Q: Which surface of TetR, the bacterial tetracycline repressor, does this 85-residue minibinder cover? Here is the target sequence: MKYDLNNKTNRFAQRTLLAFSSSLMEILETKGFERITVGEICEACNYPRATFYNYFDDSYDLLNYCWIAMMQEIKVDDYPYMKPEERVYIIFERIYDYFDSYRERLGKIMMFNSLDGALVTSCNLFVKQQSSQIMMDCPYGDVHPIPHQLVAEHYSNTLQLIIEWCFLRKKIDSKEDALKYLHYLLRNIG
And here is the starting binder: SKEARRRLRDRIIREQGRRVGEALNANEDVDEEEGEEALEAFYEASFRFERFFDDDGDGDDPEEFARLKRELDDAAEDAAEVLRR

Folding the sequences together gives this model.
């Protein structure tokens, strides 16, 4: 069975995984993701390709690990203790603060990676999937003929869209404006 | 051909990398020094095998290929065995 990339406790893996993910992020500042080879990543961190294949089948697997590591840093596992009506906004703020801390670096990366490219589409999908799982656990106060899953997906899609707007499209510069827009877009459902 | 030999190199590297990666899932109670020594031996054997094809060797010496492949196979097997303890 392929190595479990969600396992943070394996002491042999963590140093190596960090080296690979750091190398990928550094190369992304100068080259689009689709042009990056496994060989380049391995050369940058001085590991043989066989070591890369301990953990990953290809660079797309490594990219997915980068998103897993990102969500582990954001630390939203305390969401059951958040008030349901505040949960989407608290989680949004934590995601926003994480992306904002890398704003300059993201600017460099986006110079070489298009909005419809693998980097951006995988990031957007990952953020949507993670937030959707959390939103599925929310009790929605207004009971309408709208299926619970559809409401949860609406919240996660709106959250993801605003993060993309702020950091990947660079259309919103302030957290206050981003939260204001999130509030307005969600106010009619509960 | 040179391209065919490189495809064989890539297949071998992926197979042994995957094998050691599966063993890394197996257990977190392995002695840290013993595990690190086995992994280091695997890294070194992997570098020697990979460079056989990339430098000026072309990967066309059958005896050297067999020797380096055996060293890689042995190091991968040892690392996998140690990591599964």
């Amino acid at each position: 069975m392929k190595y479990d990339l969600n396992n943070k406790t394996n002491r042999f893996a963590q140093r190596t995984l960090l080296a690979f993910s750091s190398s990928l992020m550094e190369i992304l500042e100068t080259k689009g993701f689709e042009r990056i080879t496994v060989g380049e990543i391995c050369e940058a961190c001085n590991y043989p390709r066989a070591t890369f294949y301990n953990y990953f089948d290809d660079s797309y697997d490594l990219l997915n690990y980068c998103w897993i590591a990102m969500m582990q840093e954001i630390k939203v596992d305390d969401y059951p203790y958040m008030k349901p009506e505040e949960r989407v906004y608290i989680i949004f703020e934590r995601i926003y603060d994480y992306f904002d801390s890398y704003r300059e670096r993201l600017g460099k990366i986006m110079m070489f990676n298009s909005l419809d490219g693998a980097l951006v589409t995988s990031c957007n999908l990952f953020v949507k999937q993670q937030s959707s799982q959390i939103m599925m656990d929310c009790p929605y106060g207004d009971v309408h003929p709208i299926p619970h899953q559809l409401v949860a997906e609406h919240y996660s899609n709106t959250l993801q869209l605003i993060i993309e707007w702020c950091f990947l499209r660079k259309k919103i510069d302030s957290k206050e404006d981003a939260l204001k827009y999130l509030h307005y877009l969600l106010r009619n459902i509960g | 051909s040179k391209e065919a030999r490189r495809r064989l190199r890539d297949r071998i590297i992926r197979e042994q990398g995957r094998r050691v990666g599966e063993a890394l899932n197996a257990n977190e109670d392995v002695d840290e020094e013993e595990g690190e020594e086995a992994l280091e031996a695997f890294y070194e054997a992997s570098f020697r095998f990979e460079r056989f094809f990339d430098d000026d060797g072309d990967g066309d010496d059958p005896e050297e290929f067999a020797r380096l492949k055996r060293e890689l196979d042995d190091a991968a097997e040892d690392a996998a065995e140690v990591l599964r303890r």

A: It covers two neighbouring stretches of the target: the N-terminal segment, from M1 through R15, and the stretch from N46 to D57. Together they offer greasy and aromatic side chains (Y3, F12, Y47, P48, Y53, Y55) alongside charged ones (R15, R49, D57). Binder helix 1 runs along both stretches, helix 2 sits over F12 and the P48 to A50 region, and L83 on helix 3 touches F12. Everything here, structures and outcomes alike, is computed; no assay stands behind it.

Q: Does Y43N, on binder helix 2, improve binding, or is it a liability?

A: It is predicted to improve binding. Y43 packs against the target's Y47 and P48. N43 keeps the P48 contact, gives up Y47 and hydrogen-bonds to T51. A small polar side chain probably suits a spot beside a threonine. Y43N is carried forward.

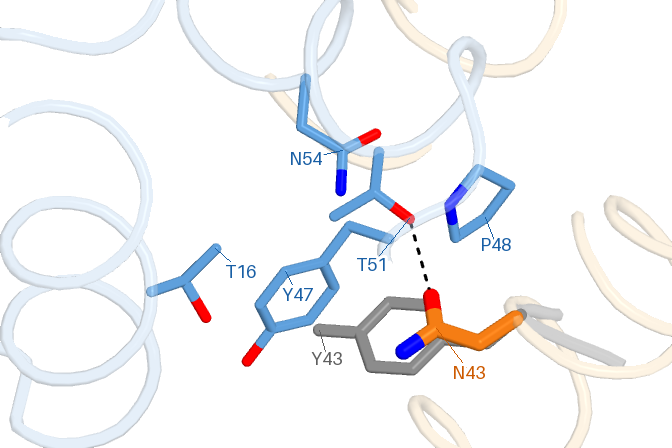
Y43N, with the old side chain in gray, the new one in orange and target residues T16, Y47, P48, T51 and N54 in blue. Dashes in these pictures mark polar contacts in a single prediction; the text goes by what most predictions agree on, which may be fewer bonds.

Q: Rate the pair V20I and L24K, both on helix 1: helps, hurts, or neutral?

A: Hurts, and by a large margin in the prediction. V20 packs on the target's N54, while L24 packs on Y3 and Y55 and its backbone hydrogen-bonds to N10. With both substitutions, the model no longer settles on a believable bound arrangement, so there are no new contacts to compare. Lysine's charge is a likely problem beside two tyrosines, but the pair doesn't separate the two changes. The best design so far stays as it was.

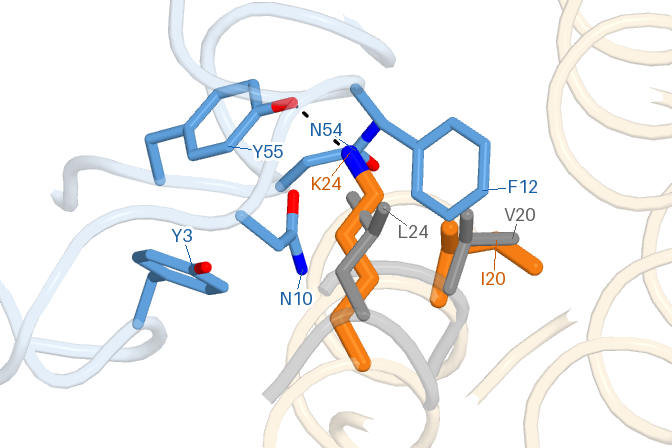
V20I and L24K, with target residues Y3, N10, F12, N54 and Y55.

Q: What is the expected binding outcome of F47H, on helix 2, relative to the best design so far?

A: Likely impaired. F47 packs on the target's N46, Y47 and P48. H47 still packs on Y47 and P48, and its side chain hydrogen-bonds to the backbone of N46. That new bond doesn't appear to pay for swapping a greasy ring for a more polar one. F47 stays.

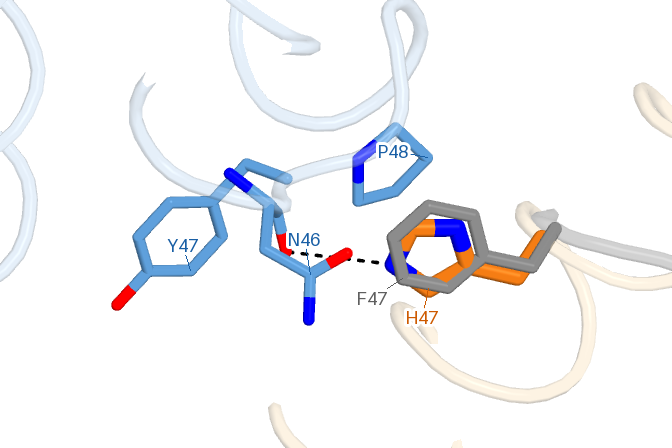
F47H, with target residues N46, Y47 and P48.

Q: Does pairing L24Y on helix 1 with D31F in the following loop improve binding, or is it a liability?

A: It's a liability, and a large one by prediction. Y24 keeps the target's Y55 but trades Y3 and the backbone bond to N10 for A13. F31 now packs on N10, where D31 made only slight contact with F12. Elsewhere, binder E22 loses its contacts with M1, and R14 loses its hydrogen bond to the backbone of D57. Tyrosine's larger, more rigid side chain may fit poorly where leucine sat, though F31 could share the blame. Neither change is kept.

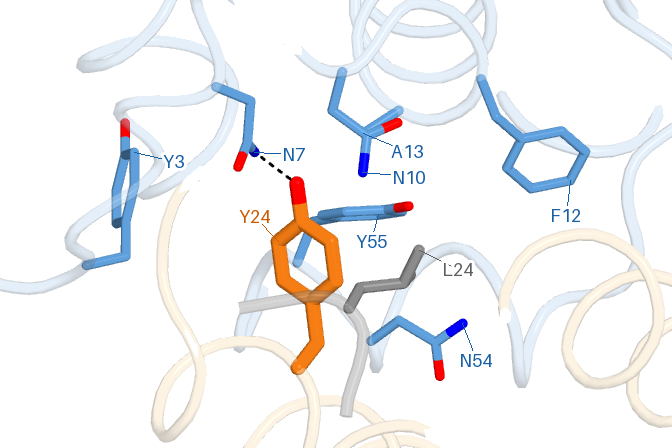
L24Y, with target residues Y3, N7, N10, F12, A13, N54 and Y55.

Q: Rate E22R, on helix 1: helps, hurts, or neutral?

A: Neutral, as predicted. E22 packs on the target's M1 and its side chain hydrogen-bonds to the M1 backbone. R22 keeps the packing and loses the bond, even with its charge reversed. That bond therefore seems to matter little. The variant is not adopted.

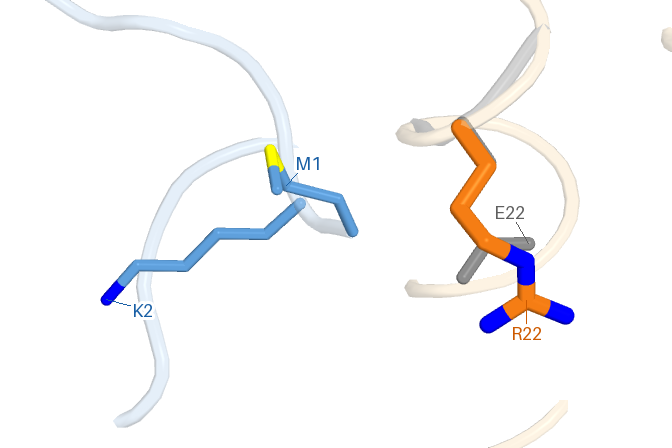
E22R, with target residues M1 and K2.

Q: What is the expected binding outcome of V30T, in the loop between helices 1 and 2, relative to the best design so far?

A: Likely improved. V30 packs on the target's F12, and its backbone hydrogen-bonds to R11. T30 keeps F12 but not the backbone bond, while neighbouring N27 gains contact with F12. These contacts don't clearly explain the gain. V30T joins Y43N in the best design so far.

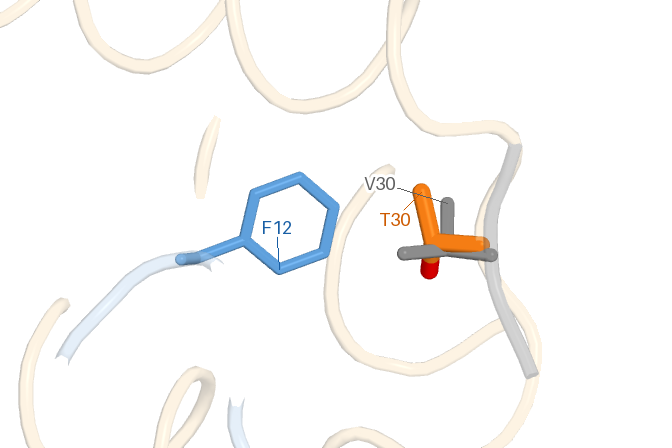
V30T, with target residue F12.

Q: Does G21L, on helix 1, improve binding, or is it a liability?

A: It's a liability, with a large predicted loss. G21 makes only slight contact with the target's Y3 and N54, whereas L21 packs on K2, Y3 and N54. Two salt bridges also appear, from binder E32 to R15 and from E50 to R49. Yet R14 loses its hydrogen bond to Y53, and E22 loses M1. The likely reason is size: leucine adds bulk where the helix runs close to the target. G21 stays.

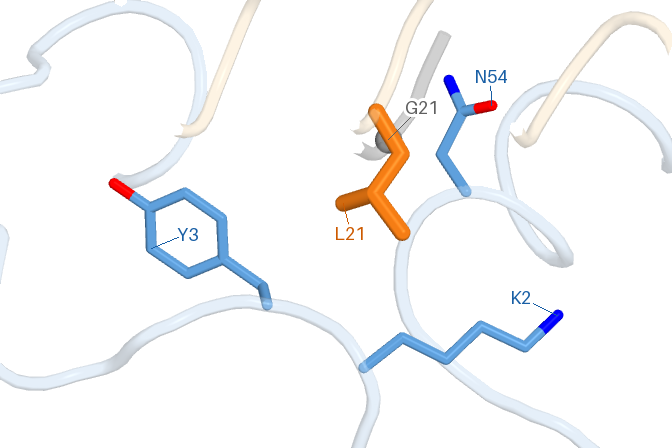
G21L, with target residues K2, Y3 and N54.

Q: Rate G17M, one turn earlier on helix 1: helps, hurts, or neutral?

A: Hurts, with a large predicted loss. G17 lies lightly against the target's A50, Y53 and N54. With M17, the model finds no bound arrangement it trusts, so no contacts can be read. A long side chain probably has no room here. The substitution is dropped.

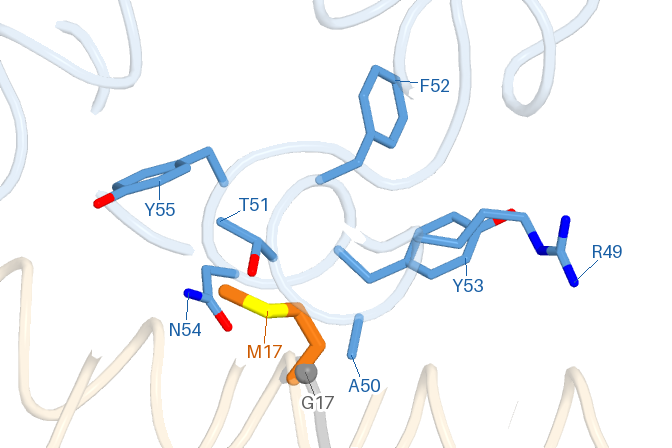
G17M laid onto the earlier design's pose, with target residues R49, A50, T51, F52, Y53, N54 and Y55.

Q: What is the expected binding outcome of E36D, on helix 2, relative to the best design so far?

A: Likely comparable. E36 packs on the target's F12 and forms a salt bridge with R15, and D36 does both as well. The shared negative charge probably accounts for the similar result. E36 is retained.

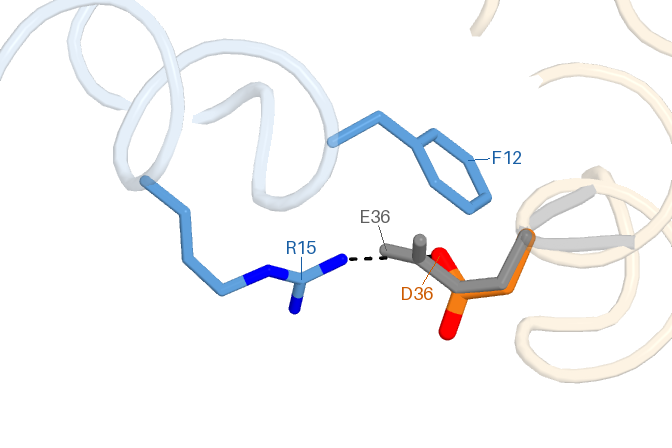
E36D, with target residues F12 and R15.

Q: Does combining R18G on helix 1 with L83V on helix 3 improve binding, or is it a liability?

A: It's a liability, according to the prediction. R18 forms a salt bridge with the target's D57, and G18 has no side chain to replace it. V83 also loses the steady contact that L83 makes with F12. The missing charge pair is a plausible cause, but the two changes aren't separated. Both are left out.

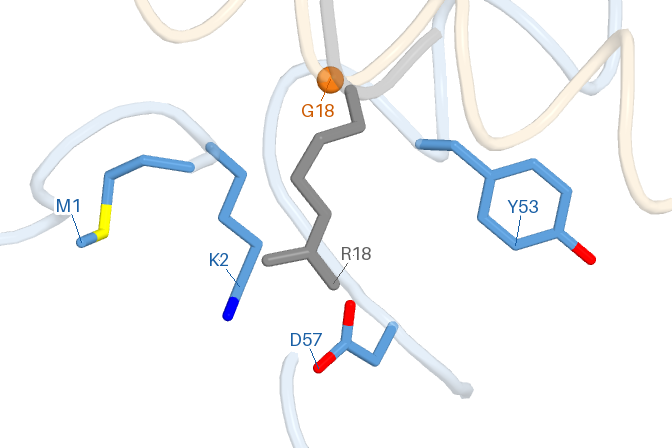
R18G, with target residues M1, K2, Y53 and D57.

Q: Rate R9K on helix 1 together with L83I on helix 3: helps, hurts, or neutral?

A: Neutral, by prediction. R9 sits near the target's R49, like charge facing like, and K9 leaves that unchanged. I83 loses L83's contact with F12, as does N27, while L24 gains one. Other contacts with F12 may make up for the loss at 83. The best design so far stands.

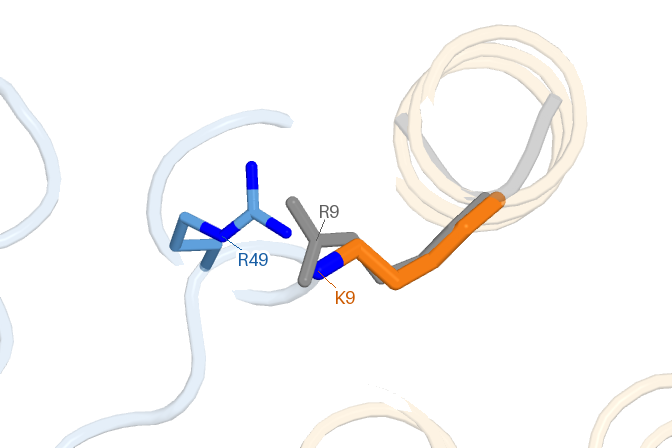
R9K, with target residue R49.

Q: What is the expected binding outcome of G17E with E36Y, on helices 1 and 2, relative to the best design so far?

A: Likely impaired, and severely. G17 lies close to the target's A50, Y53 and N54; E36 packs on F12 and pairs with R15. The modelled variant has no dependable bound arrangement. Bulk at 17 is a likely cause, since G17M fails alone, but Y36 also removes a negative charge facing R15. Neither substitution is kept.

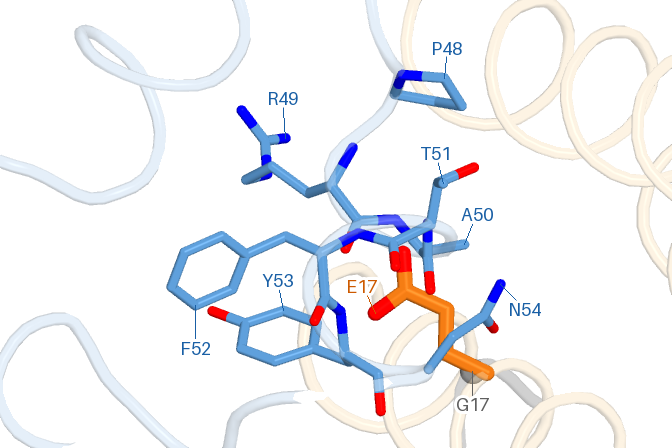
G17E laid onto the earlier design's pose, with target residues P48, R49, A50, T51, F52, Y53 and N54.

Q: Does E50Q, near the end of helix 2, improve binding, or is it a liability?

A: Neither; it's predicted to be neutral. E50 packs on the target's P48 and R49, and its side chain hydrogen-bonds to the R49 backbone. Q50 keeps that bond and P48. Binder D54 picks up a salt bridge with R49, which may offset the lost charge. E50 stays.

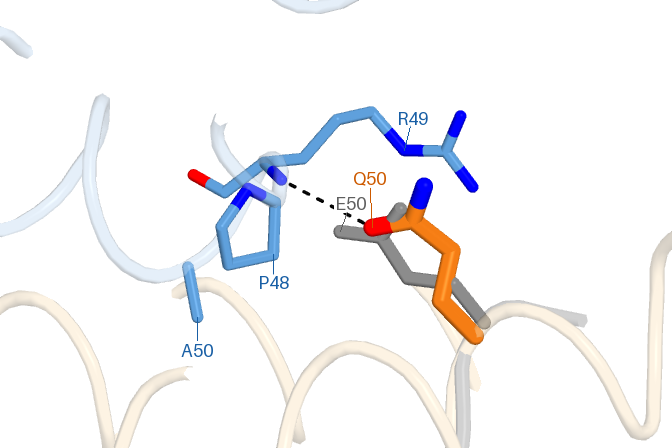
E50Q, with target residues P48, R49 and A50.

Q: Rate I13A on helix 1 with F47L on helix 2: helps, hurts, or neutral?

A: Neutral, in the prediction. A13 still packs on the target's R49, A50 and Y53, as I13 does. L47 keeps P48 but loses N46 and Y47. Binder N43 gains Y47, and E50 gains a salt bridge with R49, which may balance the losses. The pair is not carried forward.

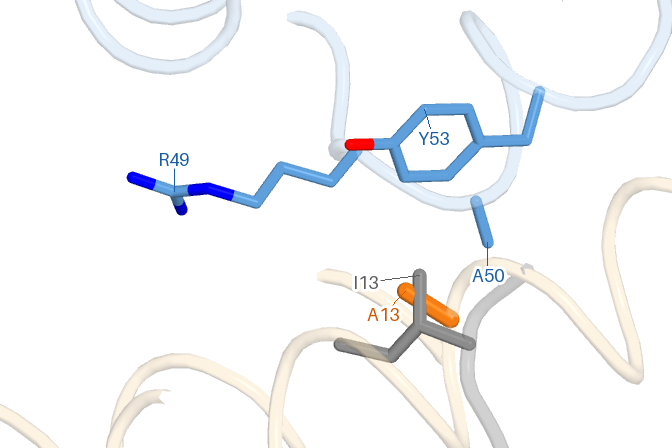
I13A, with target residues R49, A50 and Y53.

Q: What is the expected binding outcome of S46N, on helix 2, relative to the best design so far?

A: Likely impaired, by a wide margin. S46 packs on the target's P48; N46 packs on both P48 and A50. The contacts alone don't explain so large a drop, though asparagine's extra size may be crowding a tight spot. S46 remains for now.

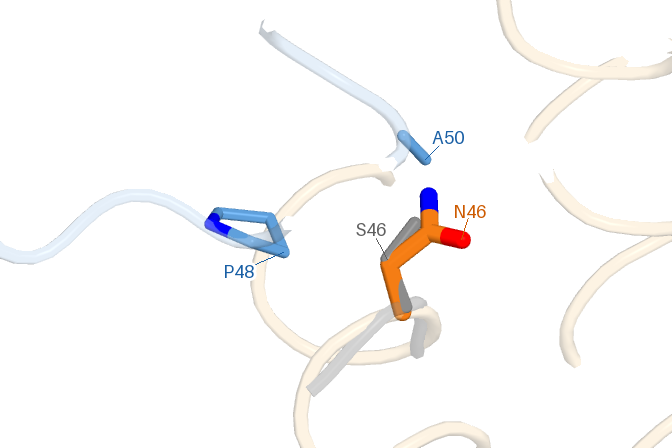
S46N, with target residues P48 and A50.

Q: Does I13A with S46A, on helices 1 and 2, improve binding, or is it a liability?

A: It is predicted to improve binding. A13 keeps I13's contacts with the target's R49, A50 and Y53, and A46 keeps P48. Around them, binder R9 packs on R49, and E50 forms a salt bridge with it. Smaller side chains may let the helices settle closer, but the gain belongs to the pair. Both substitutions are carried forward.

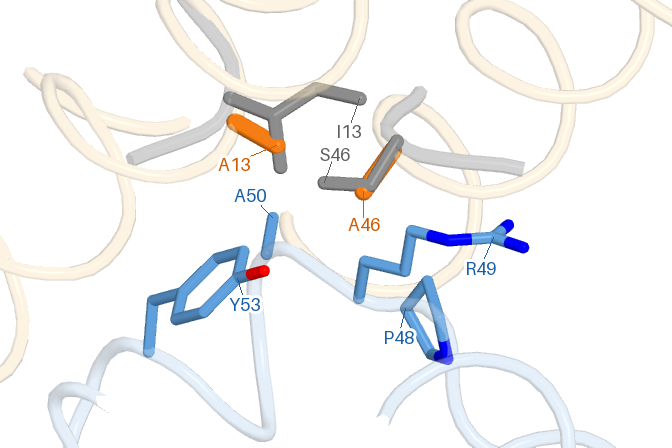
I13A and S46A, with target residues P48, R49, A50 and Y53.

Q: Rate A13V with E50P, on helices 1 and 2: helps, hurts, or neutral?

A: Hurts, with a large predicted loss. V13 keeps A13's contacts with the target's R49, A50 and Y53. P50 loses everything E50 provides: packing on P48 and R49, hydrogen bonds to the backbone of R49 and A50, and the salt bridge with R49. Proline also tends to disrupt helices, making it the likelier culprit, though V13 isn't cleared. Neither is kept.

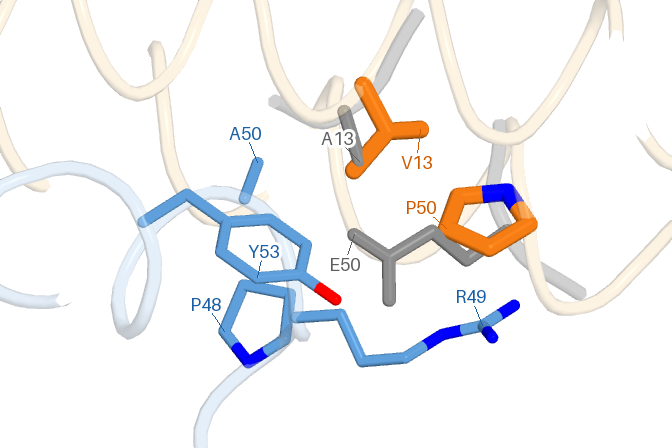
A13V and E50P, with target residues P48, R49, A50 and Y53.

Q: What is the expected binding outcome of R9E with G17K, both on helix 1, relative to the best design so far?

A: Likely impaired, and badly. E9 gains a salt bridge with the target's R49, and K17 gains one with D57. Even so, A13 loses R49, E22 loses its bond to M1, and T30 loses its backbone bond to R11. Bulk at 17 may again outweigh attractive charges, though the pair leaves R9E's effect open. Both are rejected.

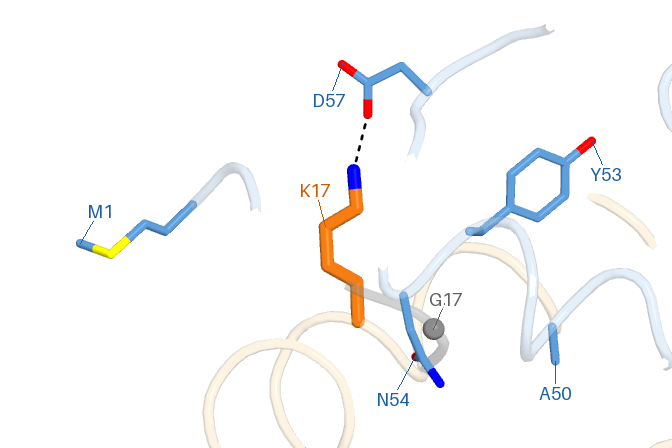
G17K, with target residues M1, A50, Y53, N54 and D57.

Q: Which design stands as the overall best?

A: The one carrying Y43N, V30T, I13A and S46A, which is predicted to bind far better than the start. Its sequence is: SKEARRRLRDRIAREQGRRVGEALNANEDTDEEEGEEALEAFNEAAFRFERFFDDDGDGDDPEEFARLKRELDDAAEDAAEVLRR

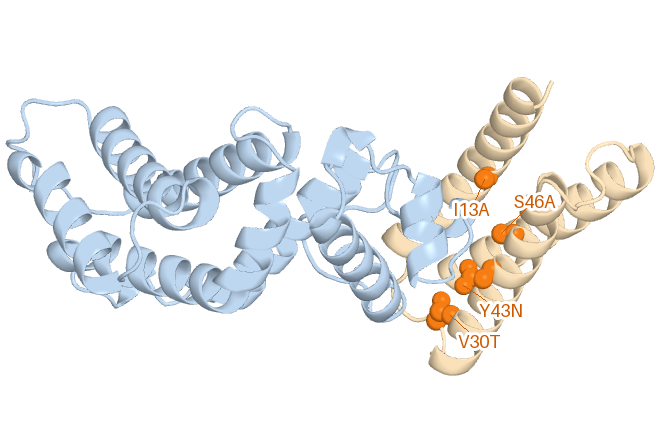
The whole final complex, with the target in pale blue, the binder in pale orange and the side chains that differ from the start as orange spheres.

Q: What does this target want from a binder?

A: The predictions favor a close-fitting helix 1. Keep glycine at 17 and 21: every larger side chain tried there comes with a large loss, although only G17M and G21L are tested alone. Leucine at 24 suits the target's Y3 and Y55; lysine and tyrosine both fare badly, each alongside another change. Alanine at 13 works, but its credit is shared. Keeping R18 opposite D57 is sensible, though its loss is tested only in a pair.

On helix 2, position 46 favors something small, as asparagine there is costly. Position 43 favors asparagine over tyrosine, near T51. Position 47 wants a greasy side chain against Y47 and P48: histidine hurts, while leucine is tolerated in a pair. At 50, glutamate or glutamine serves near R49, and proline is best avoided. At 36, a negative charge facing R15 is a safe choice.

Around F12, threonine at 30 is favored, while position 83 seems more forgiving. Above all, new contacts or salt bridges don't guarantee a gain: L21, N46 and K17 all add some, in variants predicted to be far worse.